# Substitutions in a minibinder against a bacterial gamma-butyrobetaine hydroxylase-like domain

The target was a bacterial gamma-butyrobetaine hydroxylase-like N-terminal domain-containing protein.

Target sequence: MSEPHVDPLRIEPTEDRERLQIEWKDGVVSEYVPRYLRLLCPCAGCVDEMSGVRTLIPESVDANIYPTAIHYIGQYALQFVWSDGHSTGLYTFEYLREIWDAEPGSL

Starting binder sequence: SSEEYLREIQEGLREFERELQREERRLAAAVAAGDAKEAAEAKKEVEDLKDMIKQLRIAIRRIQRRMAQ

This is the structural model for those sequences.
């Protein structure tokens, strides 16, 4: 991967297992609350492709949702298998970094 | 570079497009054989691959837009 800010070195749960942590080659360490990632799923079941409007209803997502598996898709994305059975979102590393960089708490 | 990252995703898109063609052939063969179970399985895979391809095309457009800025 030629861009260090979208090139992960390590993808692991935090020590307390409350969050997913990604260490990037540019030295940034990002953290993600699982439910937050689930609410940001980019698949066609969660986002209307034509309008870009998020169709996923937040109340339909369990407060304690967690990934039961995490798979690499090539060298450019992750697929999460969620505890609610949802697995159709493709989270590119660019998207994961964008989520972190846009979060108010990331400052 | 952004060009290298974009190239990686574009290769991934081509891989999914090839898989879609294979699954479409699987579906056609299952229909011709009257194998309803195989046809249903292949149809599900076709639909899932089309969704993945759409997500990748959206991701590619976003990266290309950033590179033009």
């Amino acid at each position: 991967m030629s861009e260090p800010h979208v090139d992960p070195l390590r993808i692991e749960p935090t020590e307390d297992r409350e969050r997913l942590q990604i260490e990037w080659k540019d030295g940034v360490v990002s953290e993600y609350v699982p439910r937050y990632l689930r609410l940001l799923c980019p698949c066609a079941g969660c986002v209307d492709e034509m309008s870009g409007v998020r169709t996923l209803i937040p109340e339909s997502v369990d407060a304690n949702i967690y990934p039961t598996a995490i798979h690499y898709i090539g060298q450019y994305a992750l697929q999460f298998v969620w505890s609610d059975g949802h697995s159709t979102g493709l989270y590119t590393f660019e998207y994961l970094r964008e989520i972190w960089d846009a979060e108010p708490g990331s400052l | 570079s952004s060009e290298e990252y974009l190239r990686e995703i574009q290769e991934g898109l081509r891989e999914f497009e090839r898989e879609l063609q294979r699954e479409e052939r699987r579906l056609a063969a299952a229909v011709a054989a009257g194998d309803a179970k195989e046809a249903a399985e292949a149809k599900k895979e076709v639909e899932d691959l089309k969704d993945m391809i759409k997500q990748l095309r959206i991701a590619i457009r976003r990266i290309q837009r950033r590179m033009a800025q």

Every structure and outcome described here was predicted by computation, and none was measured.

## Round 1: D51A/Q55N

D51A/Q55N, in binder helix 2, came out behind the starting design, which remained the template (the best design so far). Binder Asp51 had hydrogen-bonded to the backbone of target Ala44, and binder Gln55 to that of target Thr88 and Leu90. Alanine lacks a polar side chain and asparagine has less reach, so either could have been responsible, but the variant could not be placed reliably.

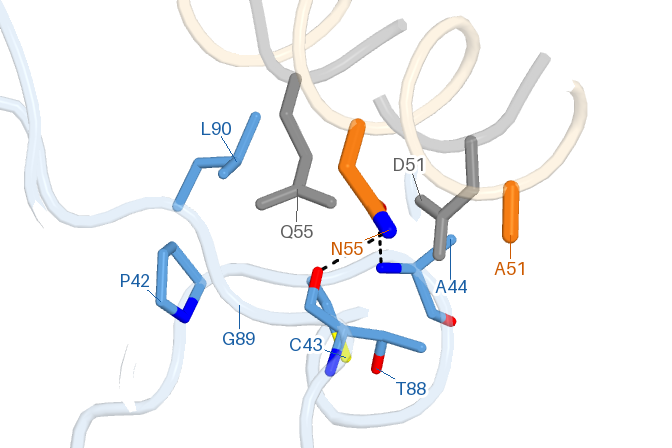
D51A/Q55N near target Ala44, Thr88 and Leu90, with old side chains gray, new ones orange and target residues blue. Throughout, dashed lines are the polar contacts of just the one model drawn; some don't hold up in repeat predictions, and the text doesn't count them.

## Round 2: Q55M

The predicted effect of Q55M was negative. Besides its hydrogen bonds, binder Gln55 had fitted against target Pro42, Cys43, Gly89 and Leu90. The variant's binding mode was uncertain, but methionine is similar in size and has no amide, suggesting that filling this space was insufficient.

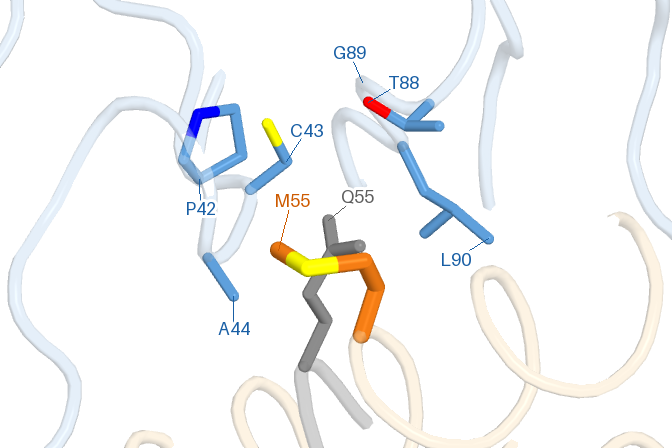
Q55M among target Pro42, Cys43, Thr88 and Leu90.

## Round 3: S1Y/R62Y

With S1Y/R62Y, the modelled interface deteriorated. The binder's N-terminal Ser1 had hydrogen-bonded to target Ser2, and its Arg62, in helix 2, had formed a salt bridge with target Glu98. Tyrosine cannot supply that charge, although without a dependable model neither substitution could be singled out.

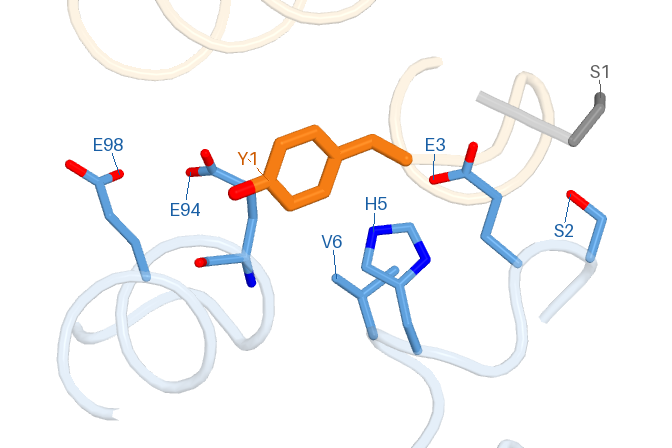
S1Y, with the variant laid onto the template's pose, near target Ser2, Glu3 and His5.

## Round 4: S1N/Q55M

S1N/Q55M came out far behind in the prediction. No trustworthy arrangement of the chains emerged. The binder again lacked the amide that bonded to target Thr88 and Leu90, and the larger setback than with Q55M alone suggested an added cost from replacing binder Ser1.

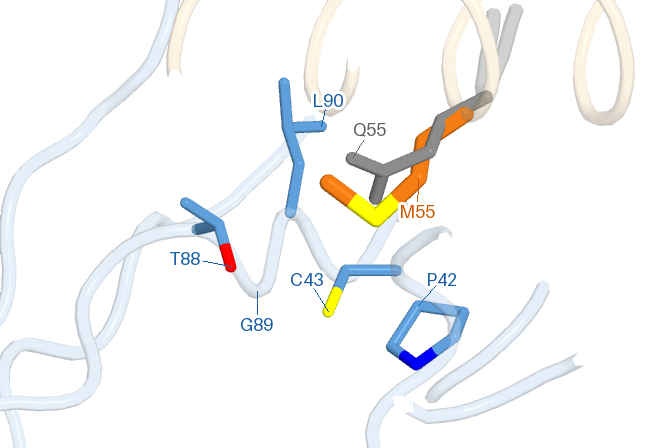
Q55M beside target Pro42, Cys43, Gly89 and Leu90.

## Round 5: M52Y

The modelled interface improved with M52Y, in helix 2. Binder Met52 had rested on target Leu90, whereas tyrosine covered both Thr88 and Leu90. The broader ring apparently outweighed the loss of a hydrogen bond from binder Glu4 to target Ser2 and of contact between binder Tyr5 and target Met1. This variant became the template.

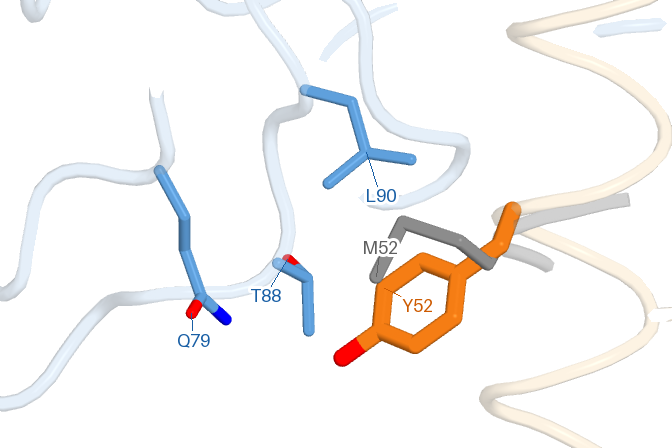
M52Y with target Gln79, Thr88 and Leu90.

## Round 6: Q55T

Q55T had a strongly negative predicted effect. Binder Thr55 touched only target Leu90 and made none of glutamine's hydrogen bonds. The short, branched side chain probably could not reach the backbone of the target loop.

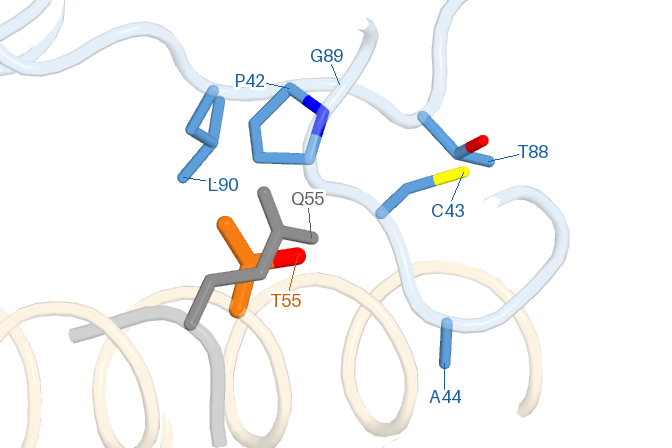
Q55T near target Pro42, Cys43, Thr88 and Leu90.

## Round 7: I9V/E24Q

I9V/E24Q, in helix 1, came out ahead in the prediction and was carried forward. Binder Val9 lay against target Tyr76 as isoleucine had, while position 24 made no lasting target contact with either side chain. The contacts did not explain the gain or show which substitution produced it.

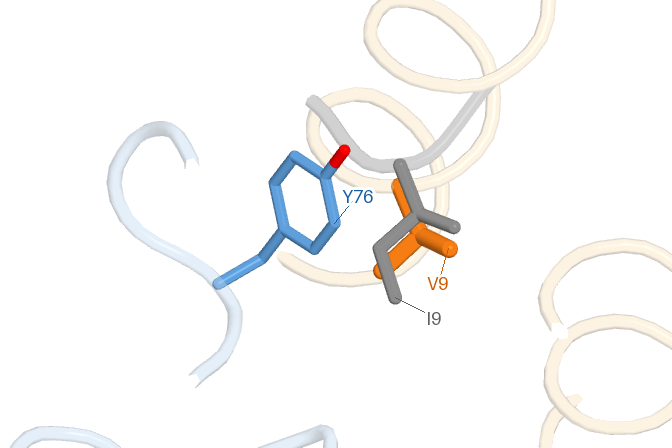
I9V beside target Tyr76.

## Round 8: R62L

The modelled interface deteriorated with R62L. In the current template, binder Arg62 lay along target Glu94 and Tyr95 and formed salt bridges with Glu94 and Glu98. Leucine kept none of these interactions, consistent with an acidic target helix that favors a long, positive side chain.

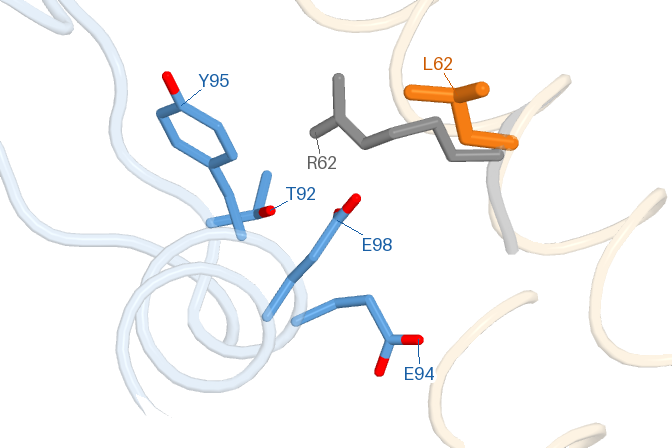
R62L with target Glu94, Tyr95 and Glu98.

## Round 9: Q21R

The predicted effect of Q21R was neutral, and the template was retained. Neither glutamine nor arginine at this helix 1 position engaged the target consistently, so the added charge presumably had no partner there.

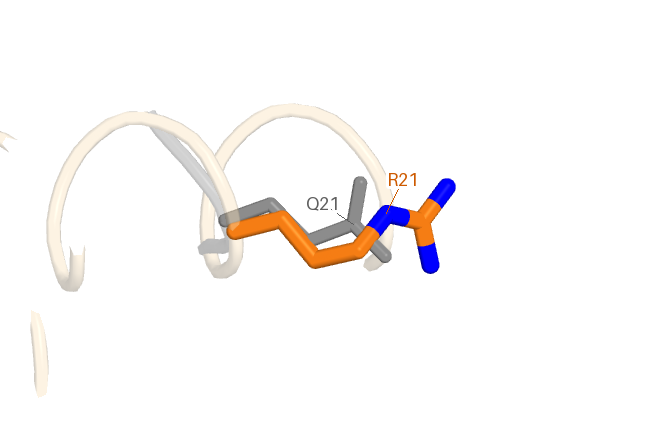
Q21R, with no target residue near enough to be drawn.

## Round 10: E4K/R62W

E4K/R62W fell far behind the template in the prediction. Binder Lys4, in helix 1, preserved contact with target Met1 and added a hydrogen bond to its backbone. Binder Trp62, however, lost arginine's hold on target Glu94, Tyr95 and Glu98. That loss was a plausible contributor, given R62L, but a cost from E4K could not be excluded.

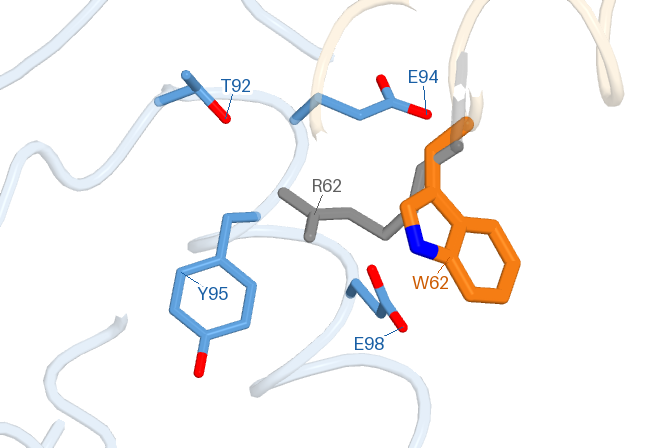
R62W near target Glu94, Tyr95 and Glu98.

## Round 11: Y5V/Q55M

With Y5V/Q55M, the modelled interface deteriorated sharply. Binder Tyr5, in helix 1, had nestled among target Val6, Tyr76, Phe93 and Glu94, hydrogen-bonding to the backbone of Tyr76, Phe93 and Glu94. Removing both its hydroxyl-bearing ring and the binder's Gln55 amide may explain why no reliable complex was obtained.

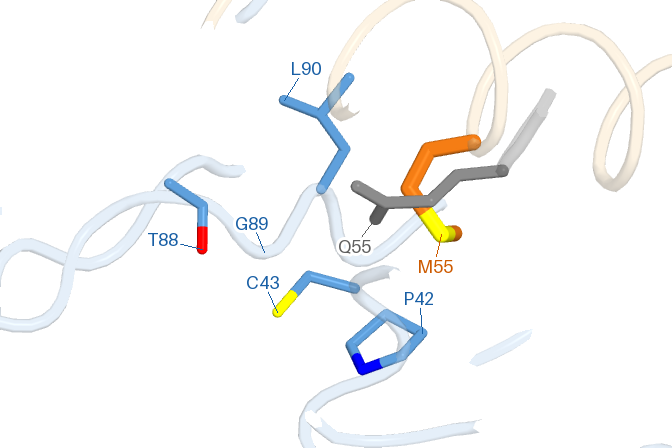
Q55M with target Pro42, Cys43, Thr88 and Leu90.

## Round 12: E8L/I63N

E8L/I63N had a negative predicted effect. Binder position 8, in helix 1, only grazed target Gln75 and Tyr76 before and after. In helix 2, Asn63 kept isoleucine's contact with target Glu94 and added a hydrogen bond to it, while binder Arg62 lost contact with target Tyr95. An extra hydrogen bond thus did not ensure a better design.

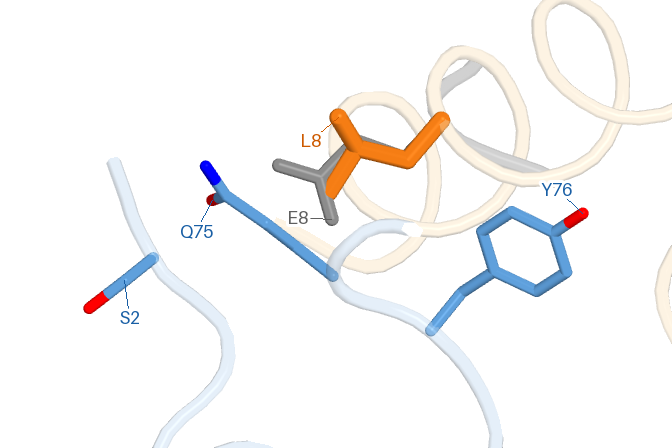
E8L near target Ser2, Gln75 and Tyr76.

## Round 13: F16L

F16L came out far behind in the prediction. From helix 1, binder Phe16 had spanned target Ile73 and Leu90, whereas leucine made no persistent contact. This nonpolar patch appeared to need the reach of the aromatic ring as well as its hydrophobicity.

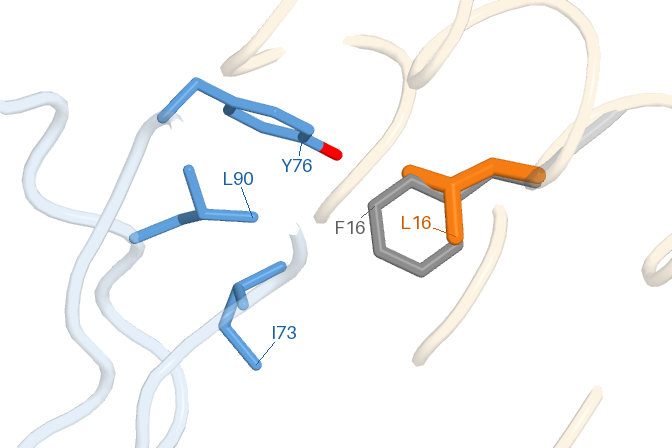
F16L with target Ile73, Tyr76 and Leu90.

## Round 14: Q55T

Q55T, now on the template carrying I9V/E24Q, made the modelled interface deteriorate severely. Binder Thr55 met target Pro42 and Leu90 but lacked the backbone hydrogen bonds to Thr88 and Leu90, again the likely cause. Elsewhere, binder Arg66 gained contact with target Glu94, and binder Tyr5 lost contact with target Phe93.

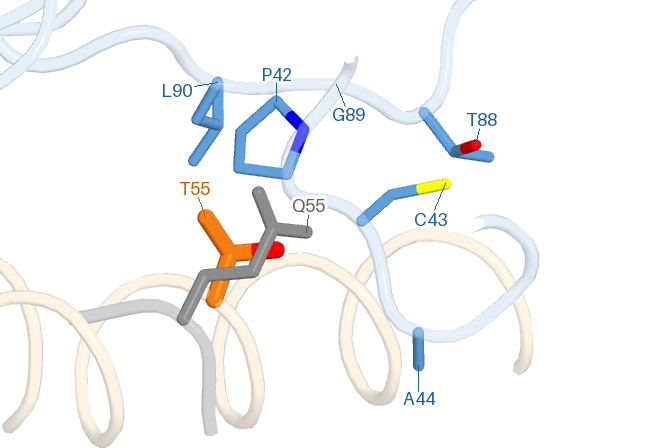
Q55T among target Pro42, Thr88, Gly89 and Leu90.

## Round 15: R22E/A59E

The predicted effect of R22E/A59E was strongly negative. Binder position 22, in helix 1, stayed out of the interface. Ala59, in helix 2, had only brushed target Thr92 and Glu94, whereas glutamate pressed against Thr92 and hydrogen-bonded to it. Binder Arg66 gained contact with target Glu94, but binder Tyr5, Arg62 and Ile63 lost their packing with target Phe93, Tyr95 and Glu94, respectively. A larger, negative residue may have disturbed the fit against the acidic helix, although A59E was not tested alone.

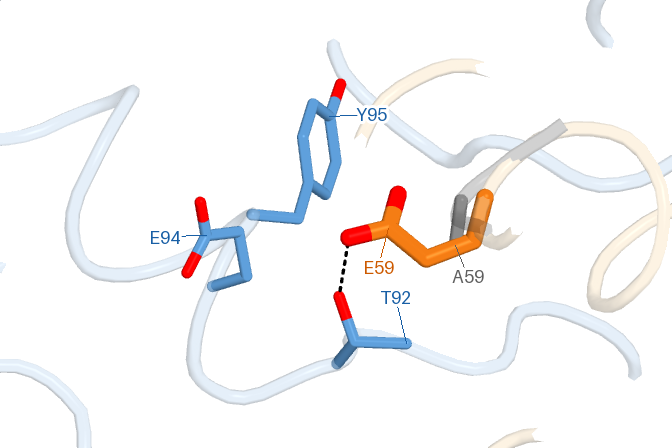
A59E beside target Thr92, Glu94 and Tyr95.

## Round 16: Y5L/R66Y

Y5L/R66Y came out behind in the prediction. Binder Leu5 still touched target Val6, Tyr76 and Glu94 but lost tyrosine's hydrogen bonds and its contact with Phe93. Binder Ser2 also lost its bond to target Glu3. Late in helix 2, where Arg66 had skimmed target Glu98, Tyr66 contacted and hydrogen-bonded to target His5, which apparently did not compensate.

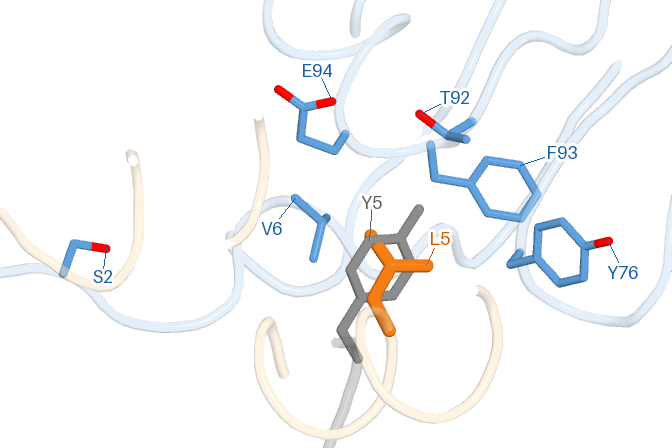
Y5L among target Val6, Tyr76, Phe93 and Glu94.

## Round 17: E17Q/E47R

E17Q/E47R came out about level with the template in the prediction and was not adopted. Neither binder position, in helices 1 and 2 respectively, had a stable target partner before or after. A new contact between binder Tyr5 and target Ser2 brought no evident benefit.

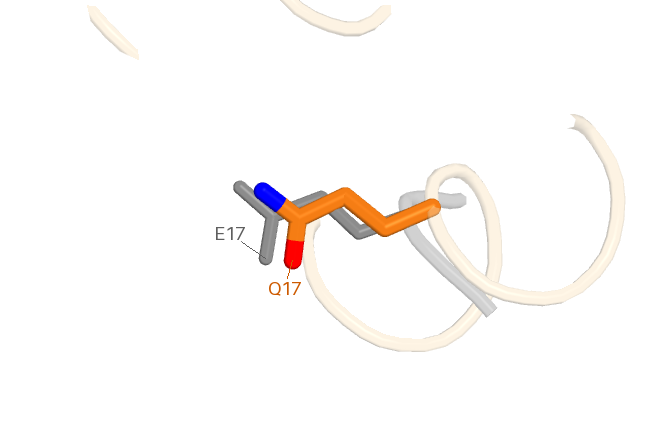
E17Q, with no target residue close enough to show.

## Round 18: D48L/I58V

With D48L/I58V, both in helix 2, the modelled interface improved, and the pair was kept. Binder position 48 remained at the fringe of target Thr88, and position 58 had no sustained target contact in either form. The contacts left the gain unexplained, though leucine's greater helix propensity relative to aspartate may have contributed.

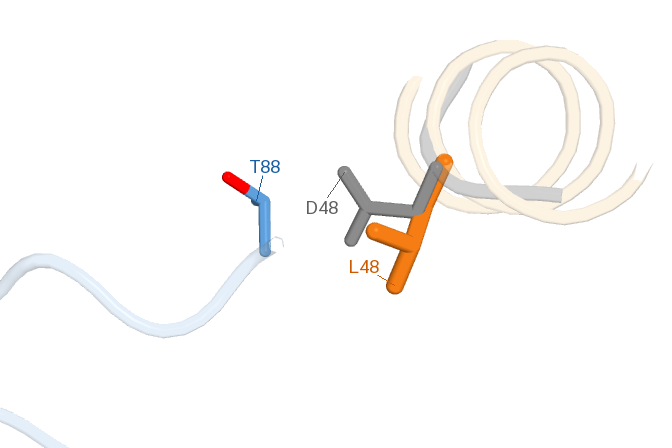
D48L near target Thr88.

## The I9V/E24Q/D48L/M52Y/I58V design

The best design overall combined the substitutions of rounds 5, 7 and 18. It came out far ahead of the starting design in the prediction, with a confidently modelled interface.

Final binder sequence: SSEEYLREVQEGLREFERELQREQRRLAAAVAAGDAKEAAEAKKEVELLKDYIKQLRVAIRRIQRRMAQ

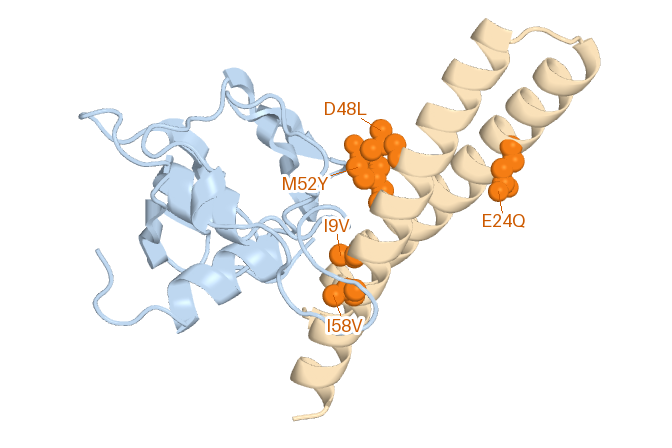
The final complex, with the target pale blue, the binder pale orange and side chains that differ from the start as orange spheres.

## What the predictions favored

The predictions favored binder side chains that combined close packing with hydrogen bonds to the target's backbone. Gln55 did this at target Thr88 and Leu90, and Tyr5 at target Tyr76, Phe93 and Glu94, although Tyr5 was replaced only in pairs of substitutions. Aromatic rings were preferred around target Leu90: binder Phe16 also reached target Ile73, while binder Tyr52 covered target Thr88 and, in the final model, hydrogen-bonded to target Gln79. The target's acidic Glu94 and Glu98 suited long, positive partners, namely binder Arg62 and, less certainly, Arg66.

Binder Val9, Leu56 and Ile63 supplied further nonpolar packing, while Asp51 bonded to the backbone of target Ala44 and Lys54 paired with target Glu49. None of these was varied alone. The changes to avoid, according to the predictions, were methionine or a shorter side chain at binder position 55, loss of the ring at 16, an uncharged residue at 62 and, more tentatively, an aliphatic residue at 5 or glutamate at 59.